The target was a carrier domain-containing protein.

Target sequence: MADLNESYIIDLRRALVEAICMVSAQRQEAASGNKGDTLFIGSAEVSEVLVLLLSEFVEGVPDLRTPADVRRMSDIIGKKIRLNIADIRRGRTETGARPTSSIVIRGN

Starting minibinder sequence: MDKKKVIARIVAYTYLEEGMTEEELEEYTEELLKKYGIDKKDEEFWKIFKKFLEQGGKNLVFKN

Co-folded model of the target and the binder:
């Protein structure tokens, strides 16, 4: 359960980022023909899709049977999200290595 | 958007986010270029990539 395959995670993350960027670029080109250097990502739409996918995979977990199990898992996931956000912000403050324009968008 | 520019953004973002070694960067970049039919010796691609990397990946903007 805590024995995650890190290389599989890396492969998945890269594939997801690639797909999100390619779909976004295709739609951006179709909509406006925008040829600037900036690729715009619909963060609300991406977040909605990621939450839906997460929910589907979580629902399939064998040990997740009761409403109480679902609540417990939801709480765990929520905590992970809060901790990850803190880590992202900390990295952004401590170094210039953060991808400032690509990870944290407040829907501007 | 030019396919080369999109791929350059993906690679630049991933390189910075993961903290890749140069060897890992080269391998991943070549894989993507092959996937999308771009010659790995394409000078335009590498020029664009270096530009995005120097800008810290700022050319990938998440919008609401």
């Amino acid at each position: 359960m805590a024995d995650l395959n890190e290389s599989y995670i890396i492969d998945l993350r890269r594939a997801l980022v690639e797909a999100i960027c390619m779909v976004s670029a295709q739609r951006q080109e179709a909509a406006s023909g925008n040829k600037g250097d900036t690729l715009f990502i619909g963060s609300a739409e991406v977040s909605e899709v990621l939450v839906l996918l997460l929910s589907e995979f979580v629902e399939g977990v064998p040990d997740l049977r009761t409403p109480a199990d679902v609540r417990r898992m939801s709480d765990i996931i929520g905590k992970k999200i809060r901790l990850n956000i803190a880590d992202i912000r900390r990295g952004r403050t401590e170094t210039g290595a953060r991808p400032t324009s690509s990870i944290v968008i407040r829907g501007n | 958007m030019d396919k080369k520019k999109v791929i350059a953004r993906i690679v630049a973002y991933t390189y910075l986010e993961e903290g890749m070694t140069e060897e890992e960067l080269e391998e991943y970049t070549e894989e993507l270029l092959k996937k999308y039919g771009i010659d790995k010796k394409d000078e335009e691609f590498w020029k664009i990539f270096k530009k995005f990397l120097e800008q810290g990946g700022k050319n990938l903007v998440f919008k609401n």

All structures and binding outcomes described here were computed, and none was measured experimentally.

## Candidate 1: E17M

E17M left predicted binding essentially unchanged. In the binder's first helix, Glu17 had formed a salt bridge with target Arg13, which the uncharged methionine only grazed. Binder Phe52 also lost contact with target Asp37. The bridge appeared dispensable in this setting, and the starting sequence remained the working design.

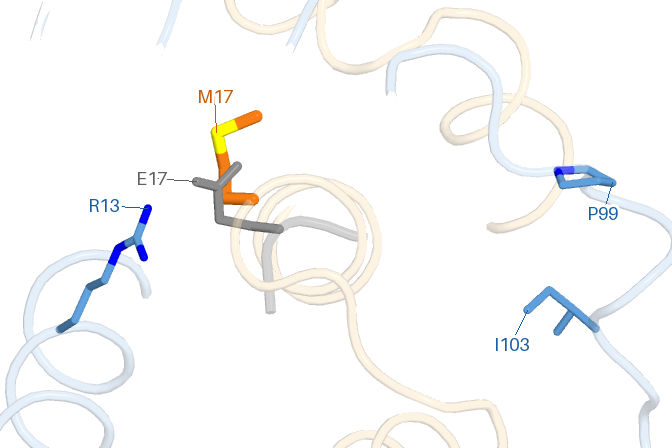
E17M, with the old side chain in gray, the new one in orange, and target Arg13, Pro99 and Ile103 in blue. Throughout, dashed lines are the polar contacts of just the one model drawn; the description keeps to bonds found in a majority of the models.

## Candidate 2: Y28R

Y28R was predicted to be severely damaging and was rejected. Tyr28, in the binder's second helix, had rested against target Arg14, whereas the variant could not be placed reliably on the target. An aromatic ring can stack against arginine, and replacing it with another positive charge probably introduced repulsion.

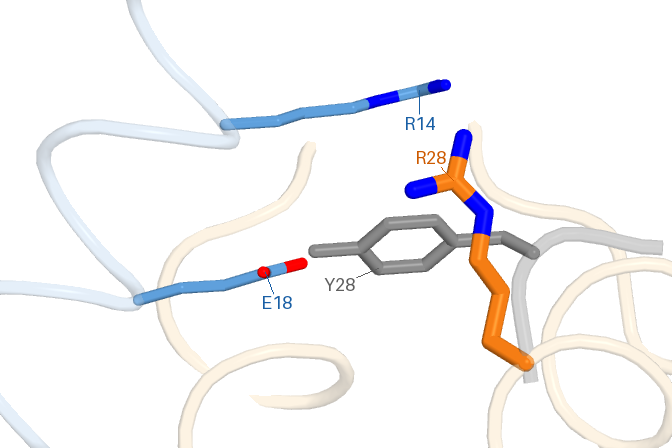
Y28R beside target Arg14 and Glu18.

## Candidate 3: L16Y/Y28A/V61S

L16Y/Y28A/V61S greatly reduced predicted binding and was discarded, having yielded no dependable complex. Binder Leu16 had lacked a steady partner, but Tyr28 had leaned on target Arg14. Val61, in the binder's strand, had lain against target Thr38 and Phe40 while hydrogen bonding, backbone to backbone, with Ile41. Alanine and serine offer less nonpolar surface, a plausible cost, although no single substitution could be blamed.

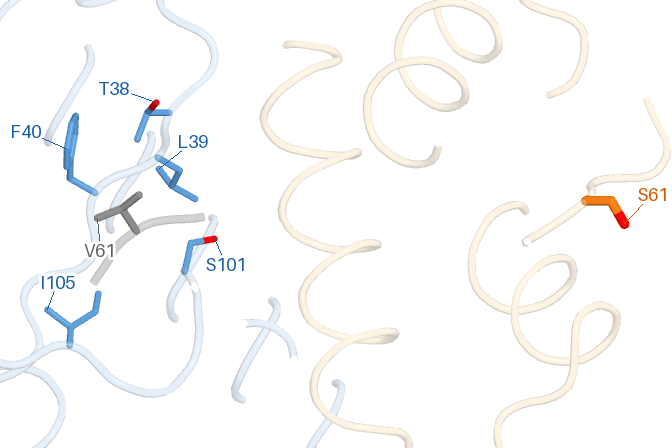
V61S, overlaid on the earlier design's pose, with target Thr38, Leu39 and Phe40.

## Candidate 4: R9V/M20Q

R9V/M20Q was computed to be unfavorable and was not kept. Arg9, in the binder's first helix, had hydrogen bonded to the backbone of target Asp37, while valine merely brushed target Leu39. At binder loop position 20, glutamine turned a marginal contact with target Arg14 into a hydrogen bond. The binder shifted, however: its Ile7 and Tyr36 left target Met22, and its Glu18 no longer lay against target Arg14. These losses may have outweighed the new bond.

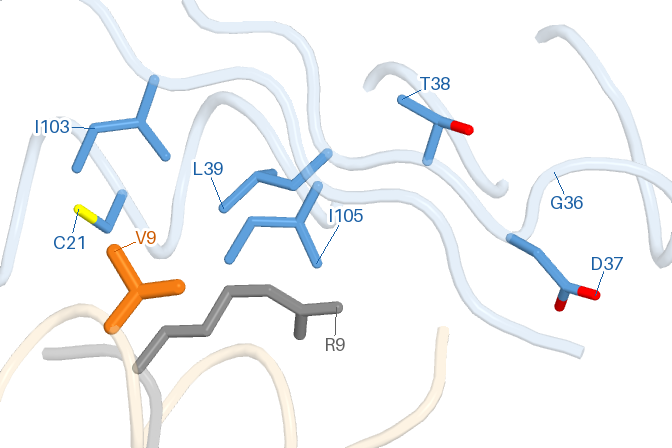
R9V near target Gly36, Asp37, Thr38 and Leu39.

## Candidate 5: Y36K

Predicted binding was reduced by Y36K, so the tyrosine stayed. From the binder's second helix, Tyr36 had hydrogen bonded to target Glu18 and nestled against both that residue and Met22. Lysine found no lasting partner, although its charge complements glutamate. Binder Tyr28 gained a hydrogen bond to target Glu18, while binder Ile7 lost target Met22. This partly nonpolar patch seemed to suit a polar ring better than a flexible cation.

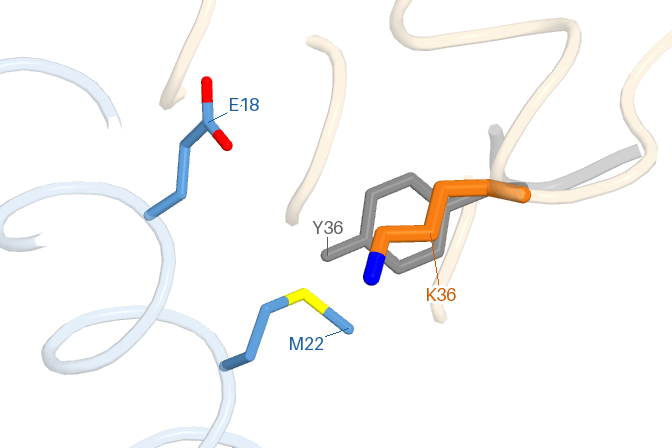
Y36K with target Glu18 and Met22.

## Candidate 6: K35G

K35G was predicted to be damaging and was set aside. It removed the salt bridge from binder Lys35, in the second helix, to target Glu18. The pose moved, with binder Met1 exchanging target Thr38 and Leu39 for Ala25, and the binder's own Glu18 losing its packing against target Arg14. Both the missing charge and glycine's tendency to loosen helices could have contributed.

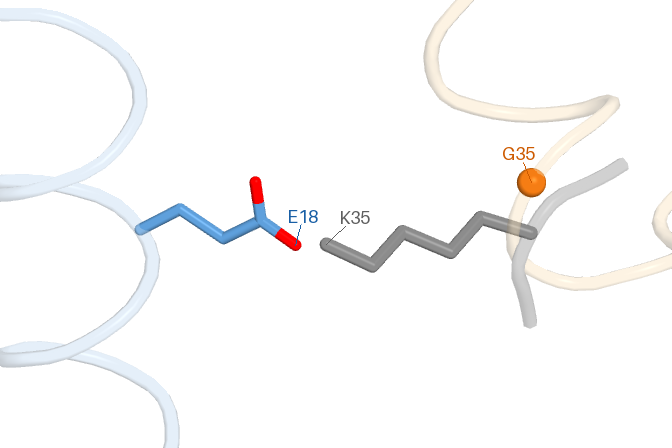
K35G opposite target Glu18.

## Candidate 7: E17Q/Y36H

E17Q/Y36H reduced predicted binding and was not adopted. Binder Gln17 gave up the salt bridge and only skimmed target Arg13 and Arg92. Binder His36 preserved the hydrogen bond to target Glu18 and the contact with Met22, but no longer packed against the glutamate. Binder Glu18 and Phe52 also lost their packing with target Arg14 and Asp37, respectively. Since removing the charge at position 17 had been tolerated earlier, the smaller ring was the likelier cause, though it was never tested alone.

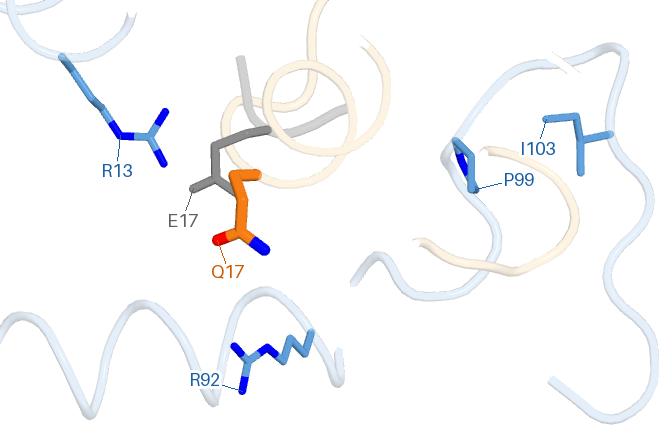
E17Q with target Arg13, Arg92, Pro99 and Ile103.

## Candidate 8: L60Y/F62L

L60Y/F62L was predicted to be tolerated, with no clear gain, and the working design stood. In the binder's strand, Leu60 had contacted target Cys21 and Ile41, whereas tyrosine met Leu39 and Ile41. Binder Leu62 retained the phenylalanine's partners, target Ile41 and Ser43. These positions apparently accepted an exchange of aliphatic and aromatic bulk, at least when changed together.

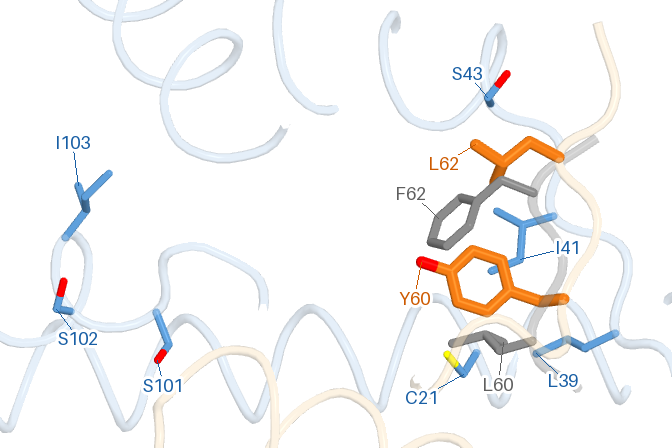
L60Y/F62L with target Cys21, Leu39, Ile41 and Ser43.

## Candidate 9: Y13E/M20W/V61L

Y13E/M20W/V61L was computed to be strongly unfavorable and was dropped. No credible binding geometry emerged. Tyr13, in the binder's first helix, had covered target Val17 and Ile103, a hydrophobic surface that would probably accommodate glutamate poorly. The larger side chains could also have interfered, with tryptophan replacing a methionine at the fringe of target Arg14 and leucine replacing the valine against target Thr38 and Phe40.

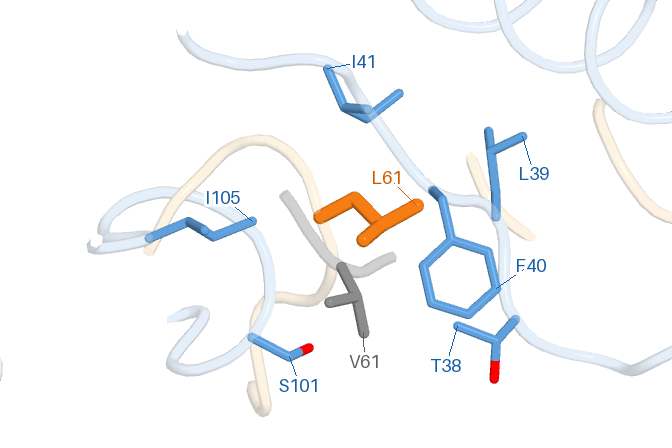
V61L, superimposed on the earlier design's pose, with target Thr38, Leu39, Phe40 and Ile41.

## Candidate 10: R9A/K51R

R9A/K51R improved predicted binding and became the working design. Binder Ala9 gave up the hydrogen bond to the backbone of target Asp37, but binder Asn59 gained one there. Arg51, in the binder's third helix, maintained the lysine's salt bridge to that aspartate. Elsewhere, binder Glu17 switched its bridge from target Arg13 to Arg92, binder Glu18 picked up target Arg13, and binder Ile7 loosened from target Met22. A smaller residue at position 9 may have allowed this rearrangement, but neither substitution was isolated.

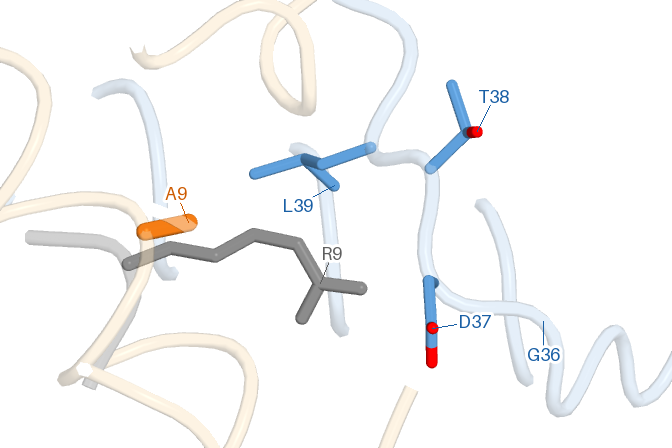
R9A beside target Gly36, Asp37, Thr38 and Leu39.

## Candidate 11: E17M

On the new working design, E17M sharply reduced predicted binding and was rejected. Binder Glu17 had been paired with target Arg92, and with methionine there the complex could not be modelled with confidence. The same substitution had been neutral when the partner was target Arg13, suggesting that the rearranged interface relied more heavily on this charge.

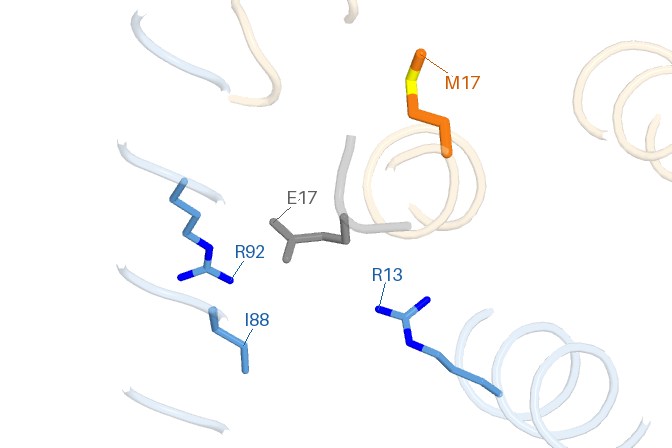
E17M, laid over the earlier design's pose, with target Arg13, Ile88 and Arg92.

## Candidate 12: I7F/E26K/L53F

I7F/E26K/L53F was predicted to be highly damaging and was discarded, its placement on the target uncertain. Binder Ile7 and Leu53 had made only glancing contact with target Met22 and Ile103, respectively, and binder Glu26 had no steady partner. Such light contacts did not explain the loss, although crowding by the rings or the charge reversal might have disturbed the binder's helices.

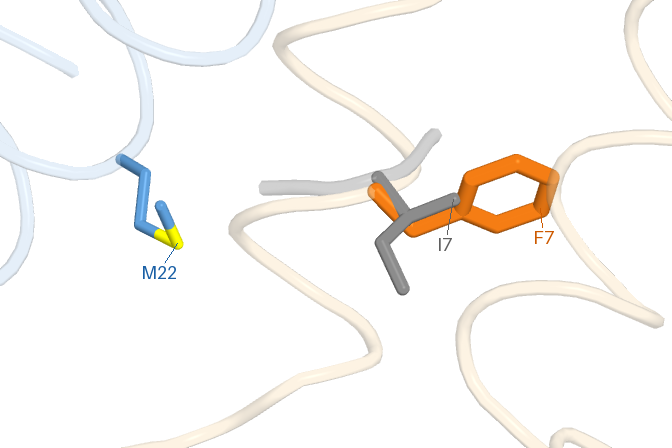
I7F next to target Met22.

## Candidate 13: T29A

T29A was computed to be favorable and was carried forward. Neither threonine nor alanine at this position in the binder's second helix steadily touched the target. Nevertheless, binder Glu30 gained a salt bridge to target Arg106, and binder Leu53 settled against target Ile103. The benefit was presumably indirect, perhaps because alanine fits a helix better than the branched threonine does.

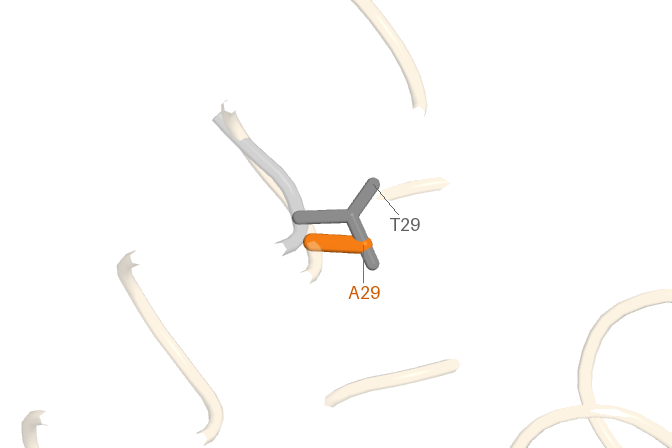
T29A, with no target residue near enough to be drawn.

## Candidate 14: E17M/E43P

With E17M/E43P, predicted binding was greatly reduced, and the pair was not retained. Binder Met17 traded the bridge to target Arg92 for a faint contact with Arg13. Position 43, in the binder's third helix, had no steady target partner before or after. The binder moved, and its Glu30, Phe49 and Leu60 parted from target Arg106, Ile105 and Cys21, respectively. The lost charge may have been enough, as in candidate 11, though proline could also have altered the helix.

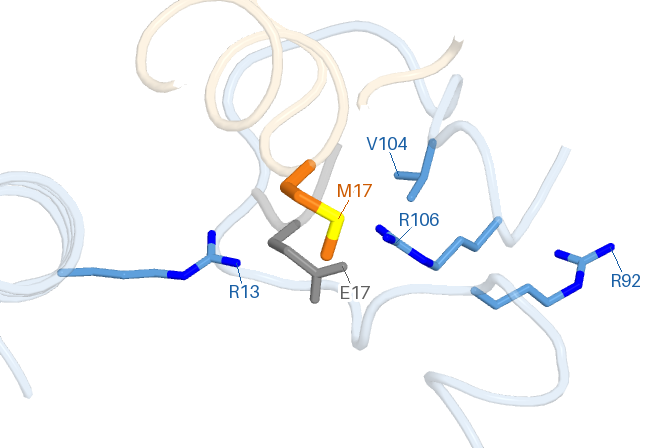
E17M with target Arg13, Arg92, Val104 and Arg106.

## Candidate 15: D2S/E17M/L25A

D2S/E17M/L25A was predicted to be advantageous and became the working design. Binder Met17 again gave up target Arg92, but this time lay against the hydrophobic Ile103. The backbone of Ser2, in the binder's opening loop, hydrogen bonded to target Asn34. In the binder's second helix, Ala25 shed the leucine's slight contacts with target Ile103 and Ile105.

Binder Tyr15 left target Ile103 and hydrogen bonded to Arg98, while binder Glu30 and Leu32 lost target Arg106 and Glu18, respectively. Trimming position 25 may have given methionine access to target Ile103, but the individual contributions were not separated.

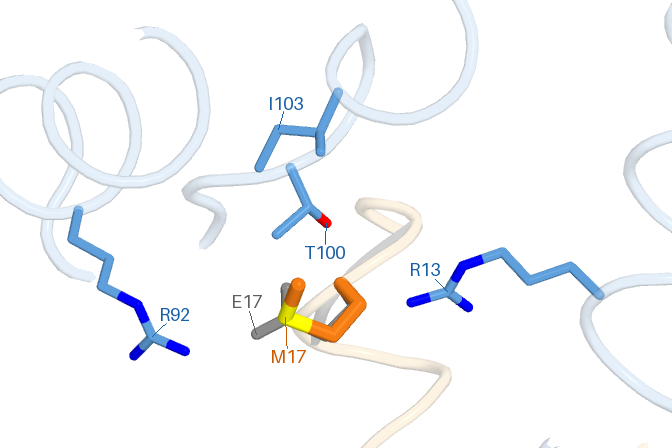
E17M with target Arg13, Arg92, Thr100 and Ile103.

## Candidate 16: L16T

Predicted binding was about the same with L16T, which was not kept. Leu16, in the binder's first helix, had only skirted target Ala97, Arg98 and Pro99, and threonine met the latter two just as lightly. This side chain seemed to contribute little to the interface.

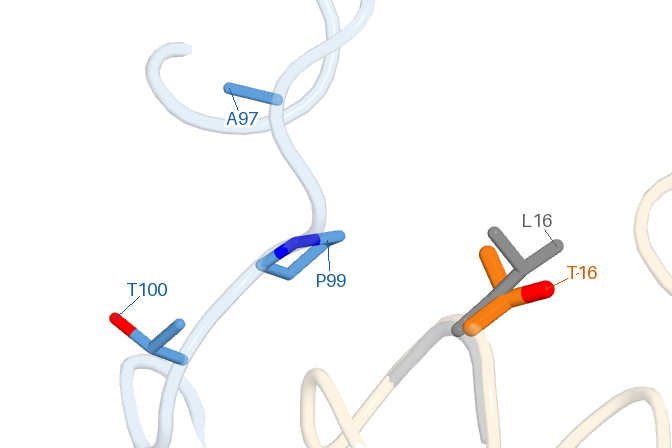
L16T near target Ala97, Pro99 and Thr100.

## The resulting design

The best design was candidate 15, which carried D2S/R9A/E17M/L25A/T29A/K51R. Its predicted binding was greatly improved over the start, and its interface was modelled with confidence.

Final sequence: MSKKKVIAAIVAYTYLMEGMTEEEAEEYAEELLKKYGIDKKDEEFWKIFKRFLEQGGKNLVFKN

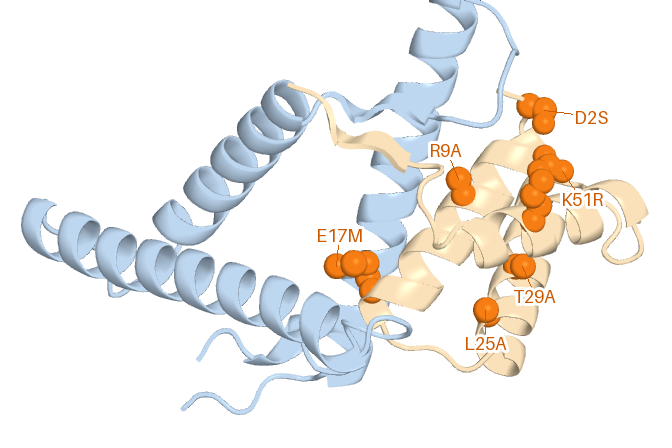
The final complex, with the target in pale blue, the binder in pale orange and the side chains that differ from the start as orange spheres.

The predictions favored a binder whose residues 59 to 63 paired through their backbone with the target's Leu39 to Ser43 segment, with valine at 61 and bulky aliphatic or aromatic side chains at 60 and 62. Binder Val6, Ile10 and Tyr13 supplied nonpolar surface against the target helix bearing Val17, Cys21 and Met22. Single substitutions most directly supported an aromatic ring at binder position 28 against target Arg14, a positive charge at 35 for target Glu18, and tyrosine at 36 across target Glu18 and Met22. Complementary charges completed the interface, with binder Lys5 and Arg51 meeting target Asp37, and binder Glu18 meeting target Arg13 and Arg14.

Alanine was favored at binder position 29, and at 9 in company with Arg51. Position 17 depended on its surroundings: once R9A/K51R was present, the favored designs had either glutamate paired with target Arg92 or, alongside D2S/L25A, methionine against target Ile103. The predictions argued against arginine at binder position 28, glycine at 35 and lysine at 36. Less certainly, because they came in combination with other substitutions, they also argued against a negative charge at 13 and added bulk at 7 and 53.